# Designing a minibinder against a bacterial DUF86 protein

The binder covered a surface of a bacterial DUF86 domain-containing protein where helices and adjoining loops presented a mixture of charged side chains, hydrophobic patches and exposed backbone. All structures and outcomes here were computed, and none came from a binding experiment.

Target sequence: MFRSNEALFKHIFDEIAFLETEIANMTKEMFLKDEKTQRAFARSIEIIGEAVKNISNDVTAKYSEIPWRNIAGMRDKLIHGYFSIDYEIVWDVAKNIIPKFKSQLTRIMEKEK

Starting binder: SDEIERELAELREKFPNAEESDIRDYYVFRRQVKRARKVLAQAAREGNRERYREVLALLREAQENLEEAKRRVEQ

The 75-residue binder had three helices. Helix 2 ran from the target's P67 and N70 past K77 toward D86, helix 3 lay against target Y82 and F83, and helix 1 touched target D92. Each candidate was made by replacing binder residues in the incumbent, the best design so far, and was compared with it.

## 1. E54L

E54L, in helix 3, was a predicted loss. Glutamate and leucine both rested against target Y82, so the more hydrophobic side chain brought no new partner. The contacts did not explain the drop, and the starting design remained the incumbent.

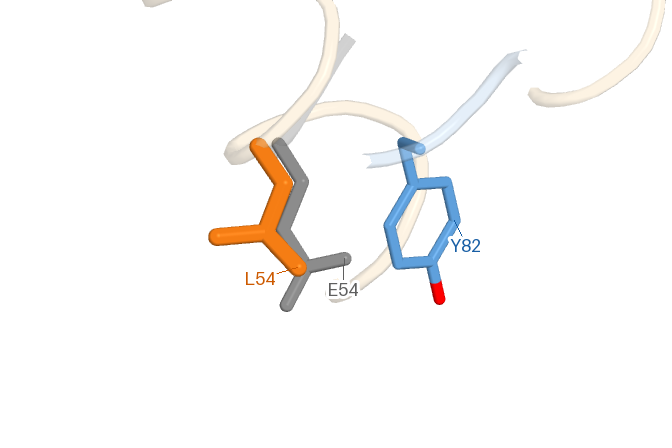
E54L beside target Y82, with the old side chain gray, the new one orange and target residues blue. Dashes in these pictures mark polar contacts in a single prediction; the text goes by what most predictions agree on, which may be fewer bonds.

## 2. R24Y

R24Y, in helix 2, gave a large predicted gain and became the incumbent. Arginine had formed a salt bridge with target D92 and touched I97. Tyrosine hydrogen-bonded to D92 and lay against D92, V93 and I97, probably suiting a patch with both polar and hydrophobic parts. Binder L58 also gained a backbone hydrogen bond to target H80.

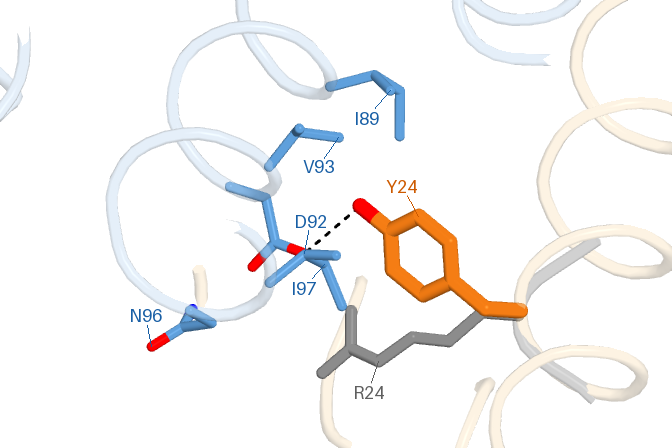
R24Y among target D92, V93 and I97.

## 3. I4A and R31W

Together, I4A and R31W scored far below the incumbent. In helix 1, I4 had touched target D92, while in helix 2, R31 had paired with target D86 and leaned on I89. The candidate had no reliably modelled placement, so neither replacement could be singled out.

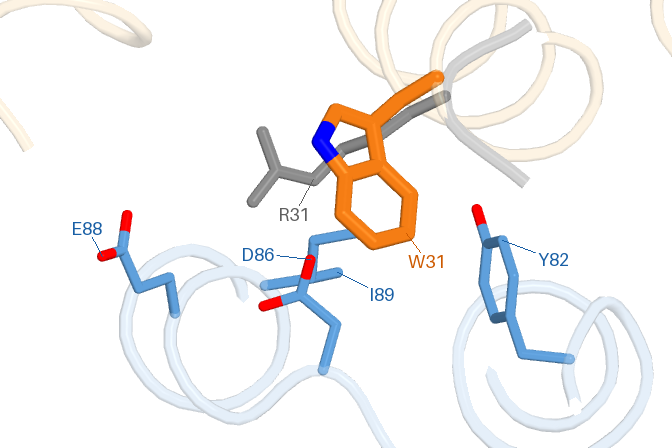
R31W near target D86, E88 and I89.

## 4. R51Y

R51Y, in helix 3, was predicted to be harmless but was not kept. Arginine had only grazed target Y82, whereas tyrosine settled against F83. Binder Q32 and L58 lost contacts with target H80, perhaps cancelling any benefit.

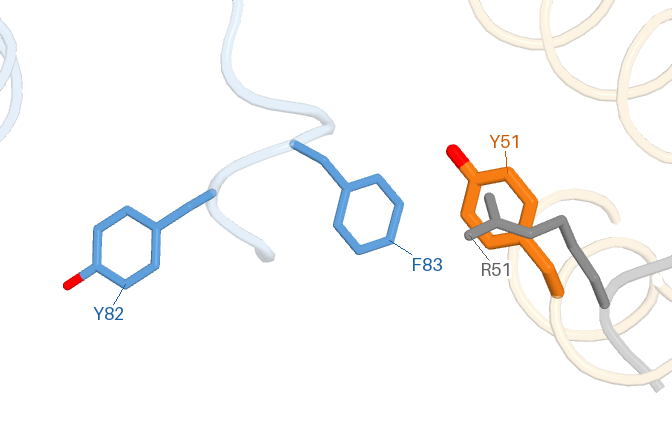
R51Y beside target Y82 and F83.

## 5. R35K and R72Y

The pair R35K and R72Y produced a predicted gain and was carried forward. In helix 2, R35 had hydrogen-bonded to target S84 and touched D86, whereas lysine merely brushed that loop. In helix 3, tyrosine kept the contact with target R69 without placing a positive charge beside it. Relief of repulsion was a plausible cause, although neither replacement was tested alone.

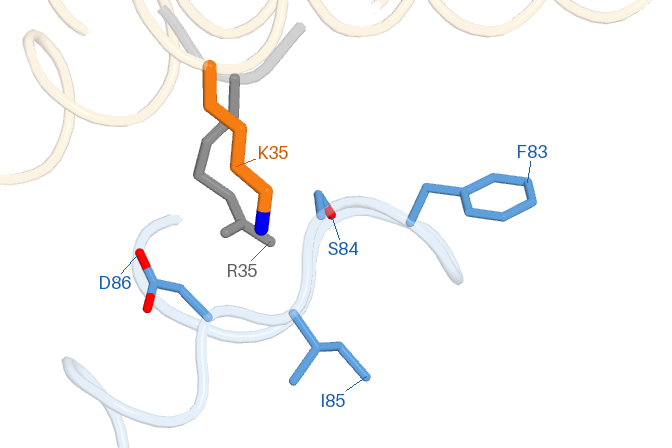
R35K along target F83, S84, I85 and D86.

## 6. V39E, N48D, E61F and N65K

Combining V39E, N48D, E61F and N65K was predicted to be helpful, and all were kept. In helix 3, E61 had hydrogen-bonded to target H80 but sat near the like-charged D76. Phenylalanine instead lay against target D76 and I79, and K65 turned a faint contact with D76 into a salt bridge.

Binder E39, in helix 2, only skimmed the target's H80–Y82 stretch, and loop position 48 had no lasting contact before or after. Better charge matching around target D76 may have driven the gain, but the credit could not be divided.

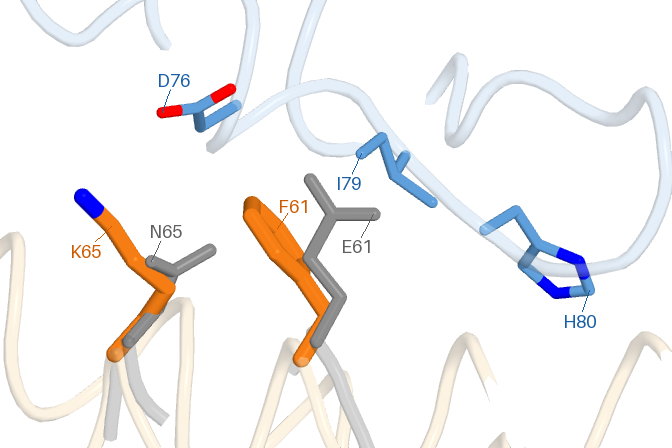
E61F and N65K near target D76, I79 and H80.

## 7. D25N

D25N, in helix 2, scored below the incumbent. Aspartate had formed a salt bridge with target K77 and a hydrogen bond to N70. Neutral asparagine hydrogen-bonded to K77 and merely touched N70, suggesting that the charge contributed at this basic patch.

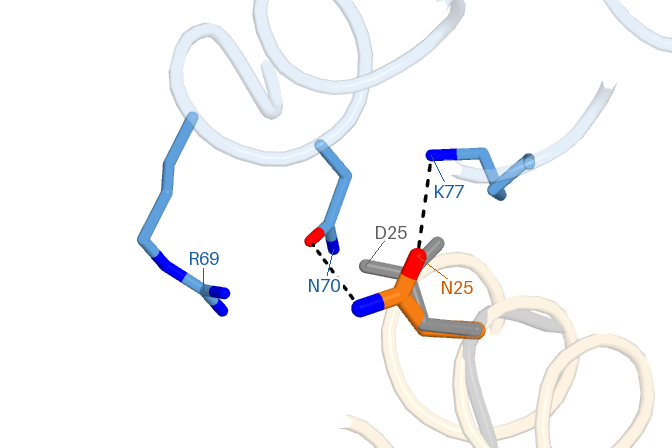
D25N near target R69, N70 and K77.

## 8. R31E

A predicted loss followed R31E. Arginine had paired with target D86 and rested on I89, but glutamate found no stable partner, and binder V28 also lost touch with I89. The target's acidic D86 and E88 probably disfavored another negative charge.

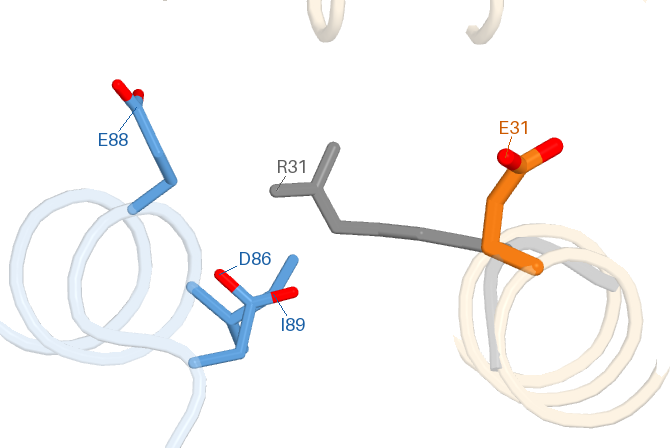
R31E facing target D86, E88 and I89.

## 9. L58V

L58V, in helix 3, scored level with the incumbent, which stayed. Leucine had touched target G81, and valine touched both G81 and Y82. This loop apparently tolerated a smaller aliphatic side chain.

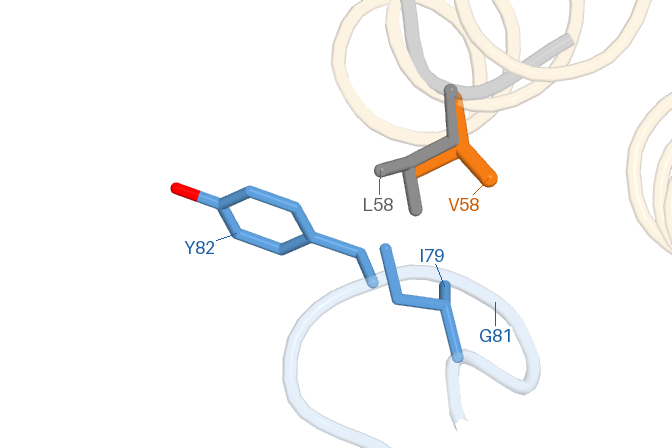
L58V beside target I79, G81 and Y82.

## 10. F29L and E39D

F29L with E39D, both in helix 2, was predicted to be harmful. Phenylalanine had covered target D76 and K77, but leucine reached only K77. Position 39 stayed marginal, now grazing target S84. Binder Q32 lost its hydrogen bonds to the backbone of target D76 and I79, which may have outweighed new contacts elsewhere, including a salt bridge from binder R31 to target E88.

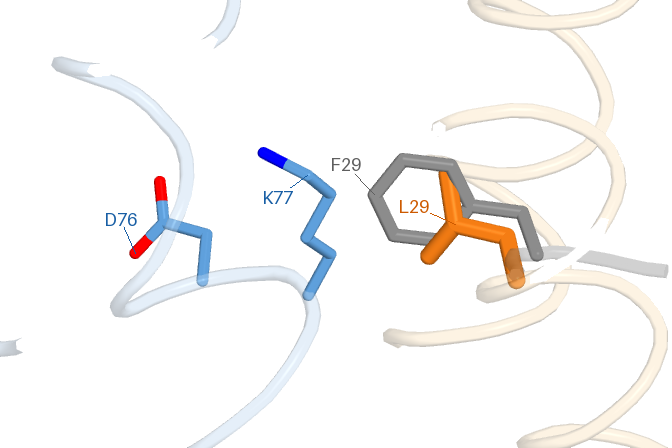
F29L beside target D76 and K77.

## 11. D22E, D25E, F29L and L58F

D22E, D25E, F29L and L58F together brought a large predicted loss. In helix 2, E22 lost aspartate's bonds to target R69 and N70, E25 only touched K77, and L29 had no lasting contact. F58 lay against target H80 and Y82 rather than G81. The binder shifted, and its Q32 again lost backbone hydrogen bonds. The longer acids may have fitted poorly, but no single cause was isolated.

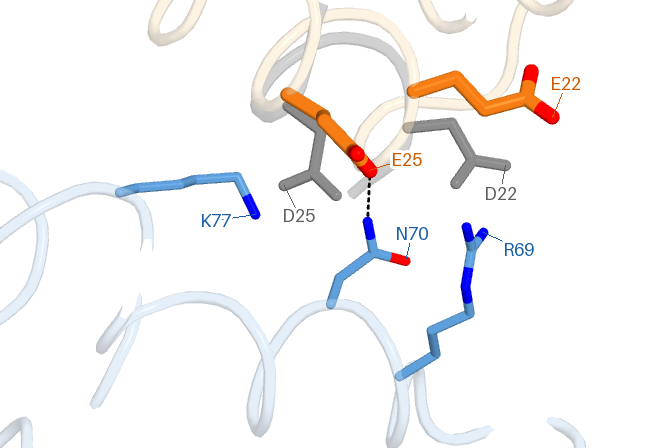
D25E and D22E near target R69, N70 and K77.

## 12. D25E and E39M

With D25E and E39M, the candidate scored below the incumbent. Glutamate kept the bonds to target N70 and K77 and added a salt bridge to R69, though it no longer packed against N70. Methionine, like E39, only brushed the target loop. Binder E5 came near the like-charged target D92, but the contacts offered no clear explanation.

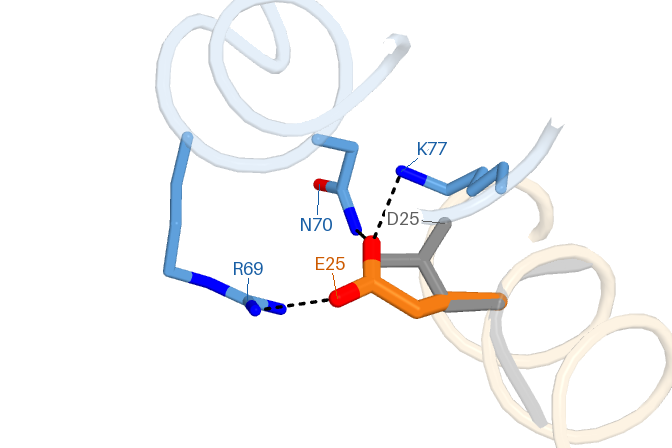
D25E among target R69, N70 and K77.

## 13. F29Y

F29Y was predicted to be neutral and was not adopted. Both rings covered target D76 and K77, so the hydroxyl seemed to add little. Binder V28 lost contact with target I89 without evident cost.

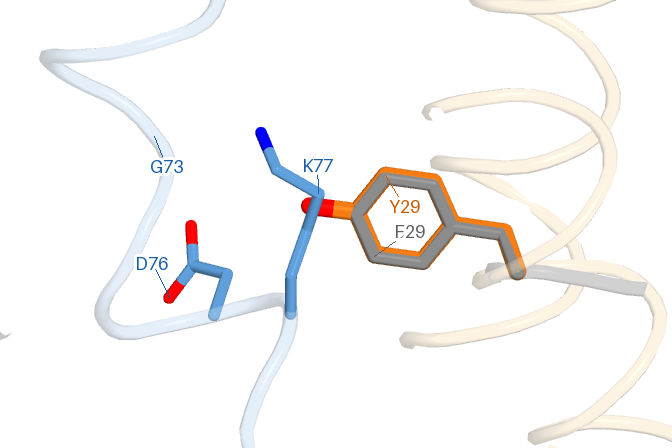
F29Y near target G73, D76 and K77.

## 14. F29W, R31N, Q32M and K35Y

The helix 2 set F29W, R31N, Q32M and K35Y was predicted to be very harmful. No dependable complex emerged, so new contacts could not be read. Methionine lacked the amide with which Q32 had bonded to the backbone of target D76, K77 and I79, and asparagine lacked R31's charge. Either could have mattered, as could the bulkier rings at 29 and 35.

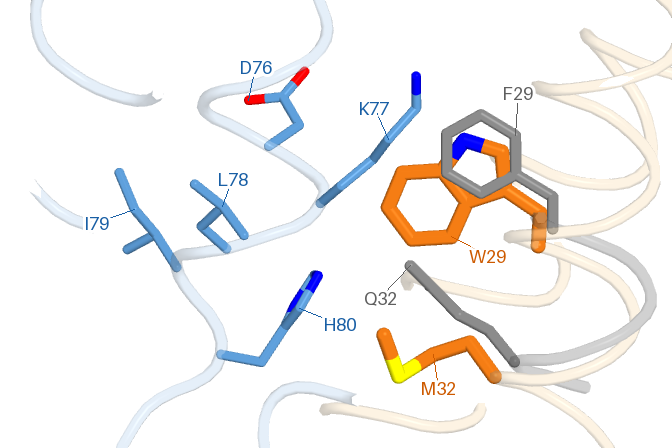
Q32M and F29W along target residues D76 to H80.

## 15. Y24F, V28Y, F61D and K65L

Y24F, V28Y, F61D and K65L scored far below the incumbent as a group. F24 retained only the contact with target I97, while Y28 took over the hydrogen bond to D92 and extended valine's contacts to V93 and I97. D61 and L65 both lost hold of target D76. The added contacts at 28 apparently could not offset these losses.

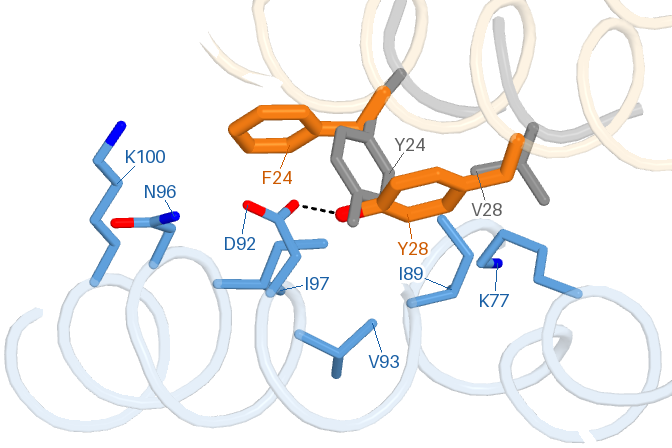
V28Y and Y24F near target K77, I89, D92, V93 and I97.

## 16. I4H, D22H, V28D and L58W

A large predicted loss came with I4H, D22H, V28D and L58W, and the binder's placement was uncertain. The replacements removed the acid paired with target R69, put a charge where valine had met target I89, and added bulk at 58. Any of these, or the histidine at 4, might have contributed.

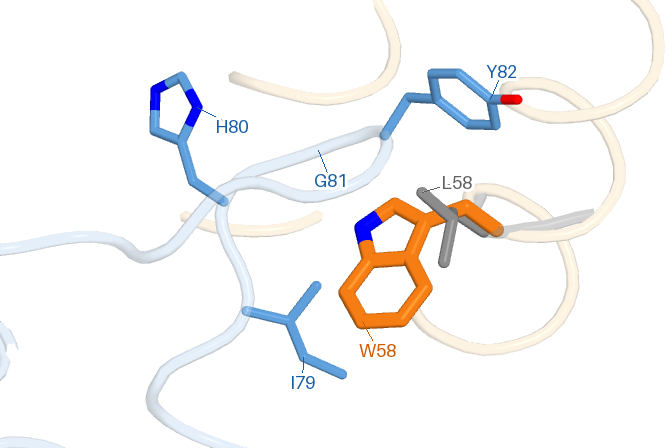
L58W near target I79, H80, G81 and Y82, with the variant overlaid on the earlier design's pose.

## 17. D22L and Q32E

D22L with Q32E scored far below the incumbent and yielded no trustworthy binding arrangement. Leucine could not reproduce D22's bonds to target R69 and N70. Glutamate, unlike glutamine, could not donate hydrogen bonds to backbone carbonyls. Both were plausible causes.

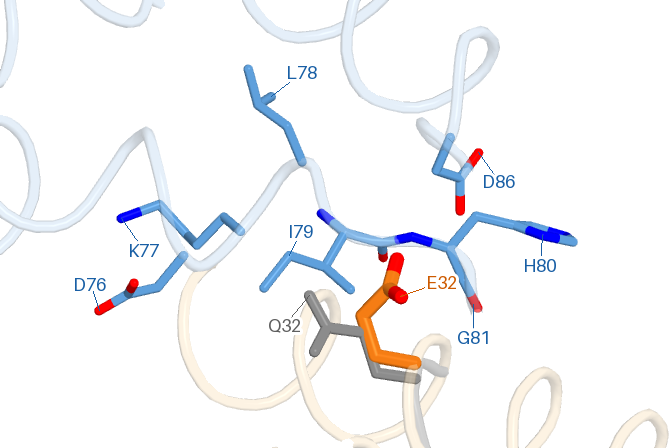
Q32E near target D76 to G81 and D86, with the variant overlaid on the earlier design's pose.

## What the predictions favored

Candidate 6 was the best overall, carrying R24Y, R35K, V39E, N48D, E61F, N65K and R72Y. It scored far above the start, with a confidently modelled interface.

Final binder: SDEIERELAELREKFPNAEESDIYDYYVFRRQVKKARKELAQAAREGDRERYREVLALLRFAQEKLEEAKRYVEQ

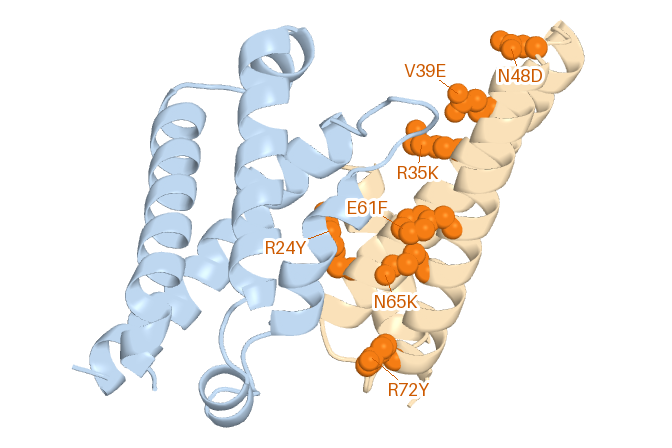
The final complex, with the target pale blue, the binder pale orange and side chains differing from the start as orange spheres.

Binder helix 2 carried most of the predicted interface. Single replacements favored tyrosine at 24 against target D92, V93 and I97, aspartate at 25 by N70 and K77, and arginine at 31 facing D86. Phenylalanine or tyrosine served at 29, and leucine or valine at 58.

Evidence from combined replacements was less direct. It favored keeping binder S21 and D22 by target N70, V28 on I89 and Q32 along the backbone from D76 to I79. It also favored binder F61 and K65 around target D76, and an uncharged ring at 72 beside R69.

The predictions argued against placing acids beside target D76 or D86, neutralizing or lengthening the binder's aspartates at 22 and 25, and giving up the amide at 32. Extra contacts alone did not ensure a predicted gain.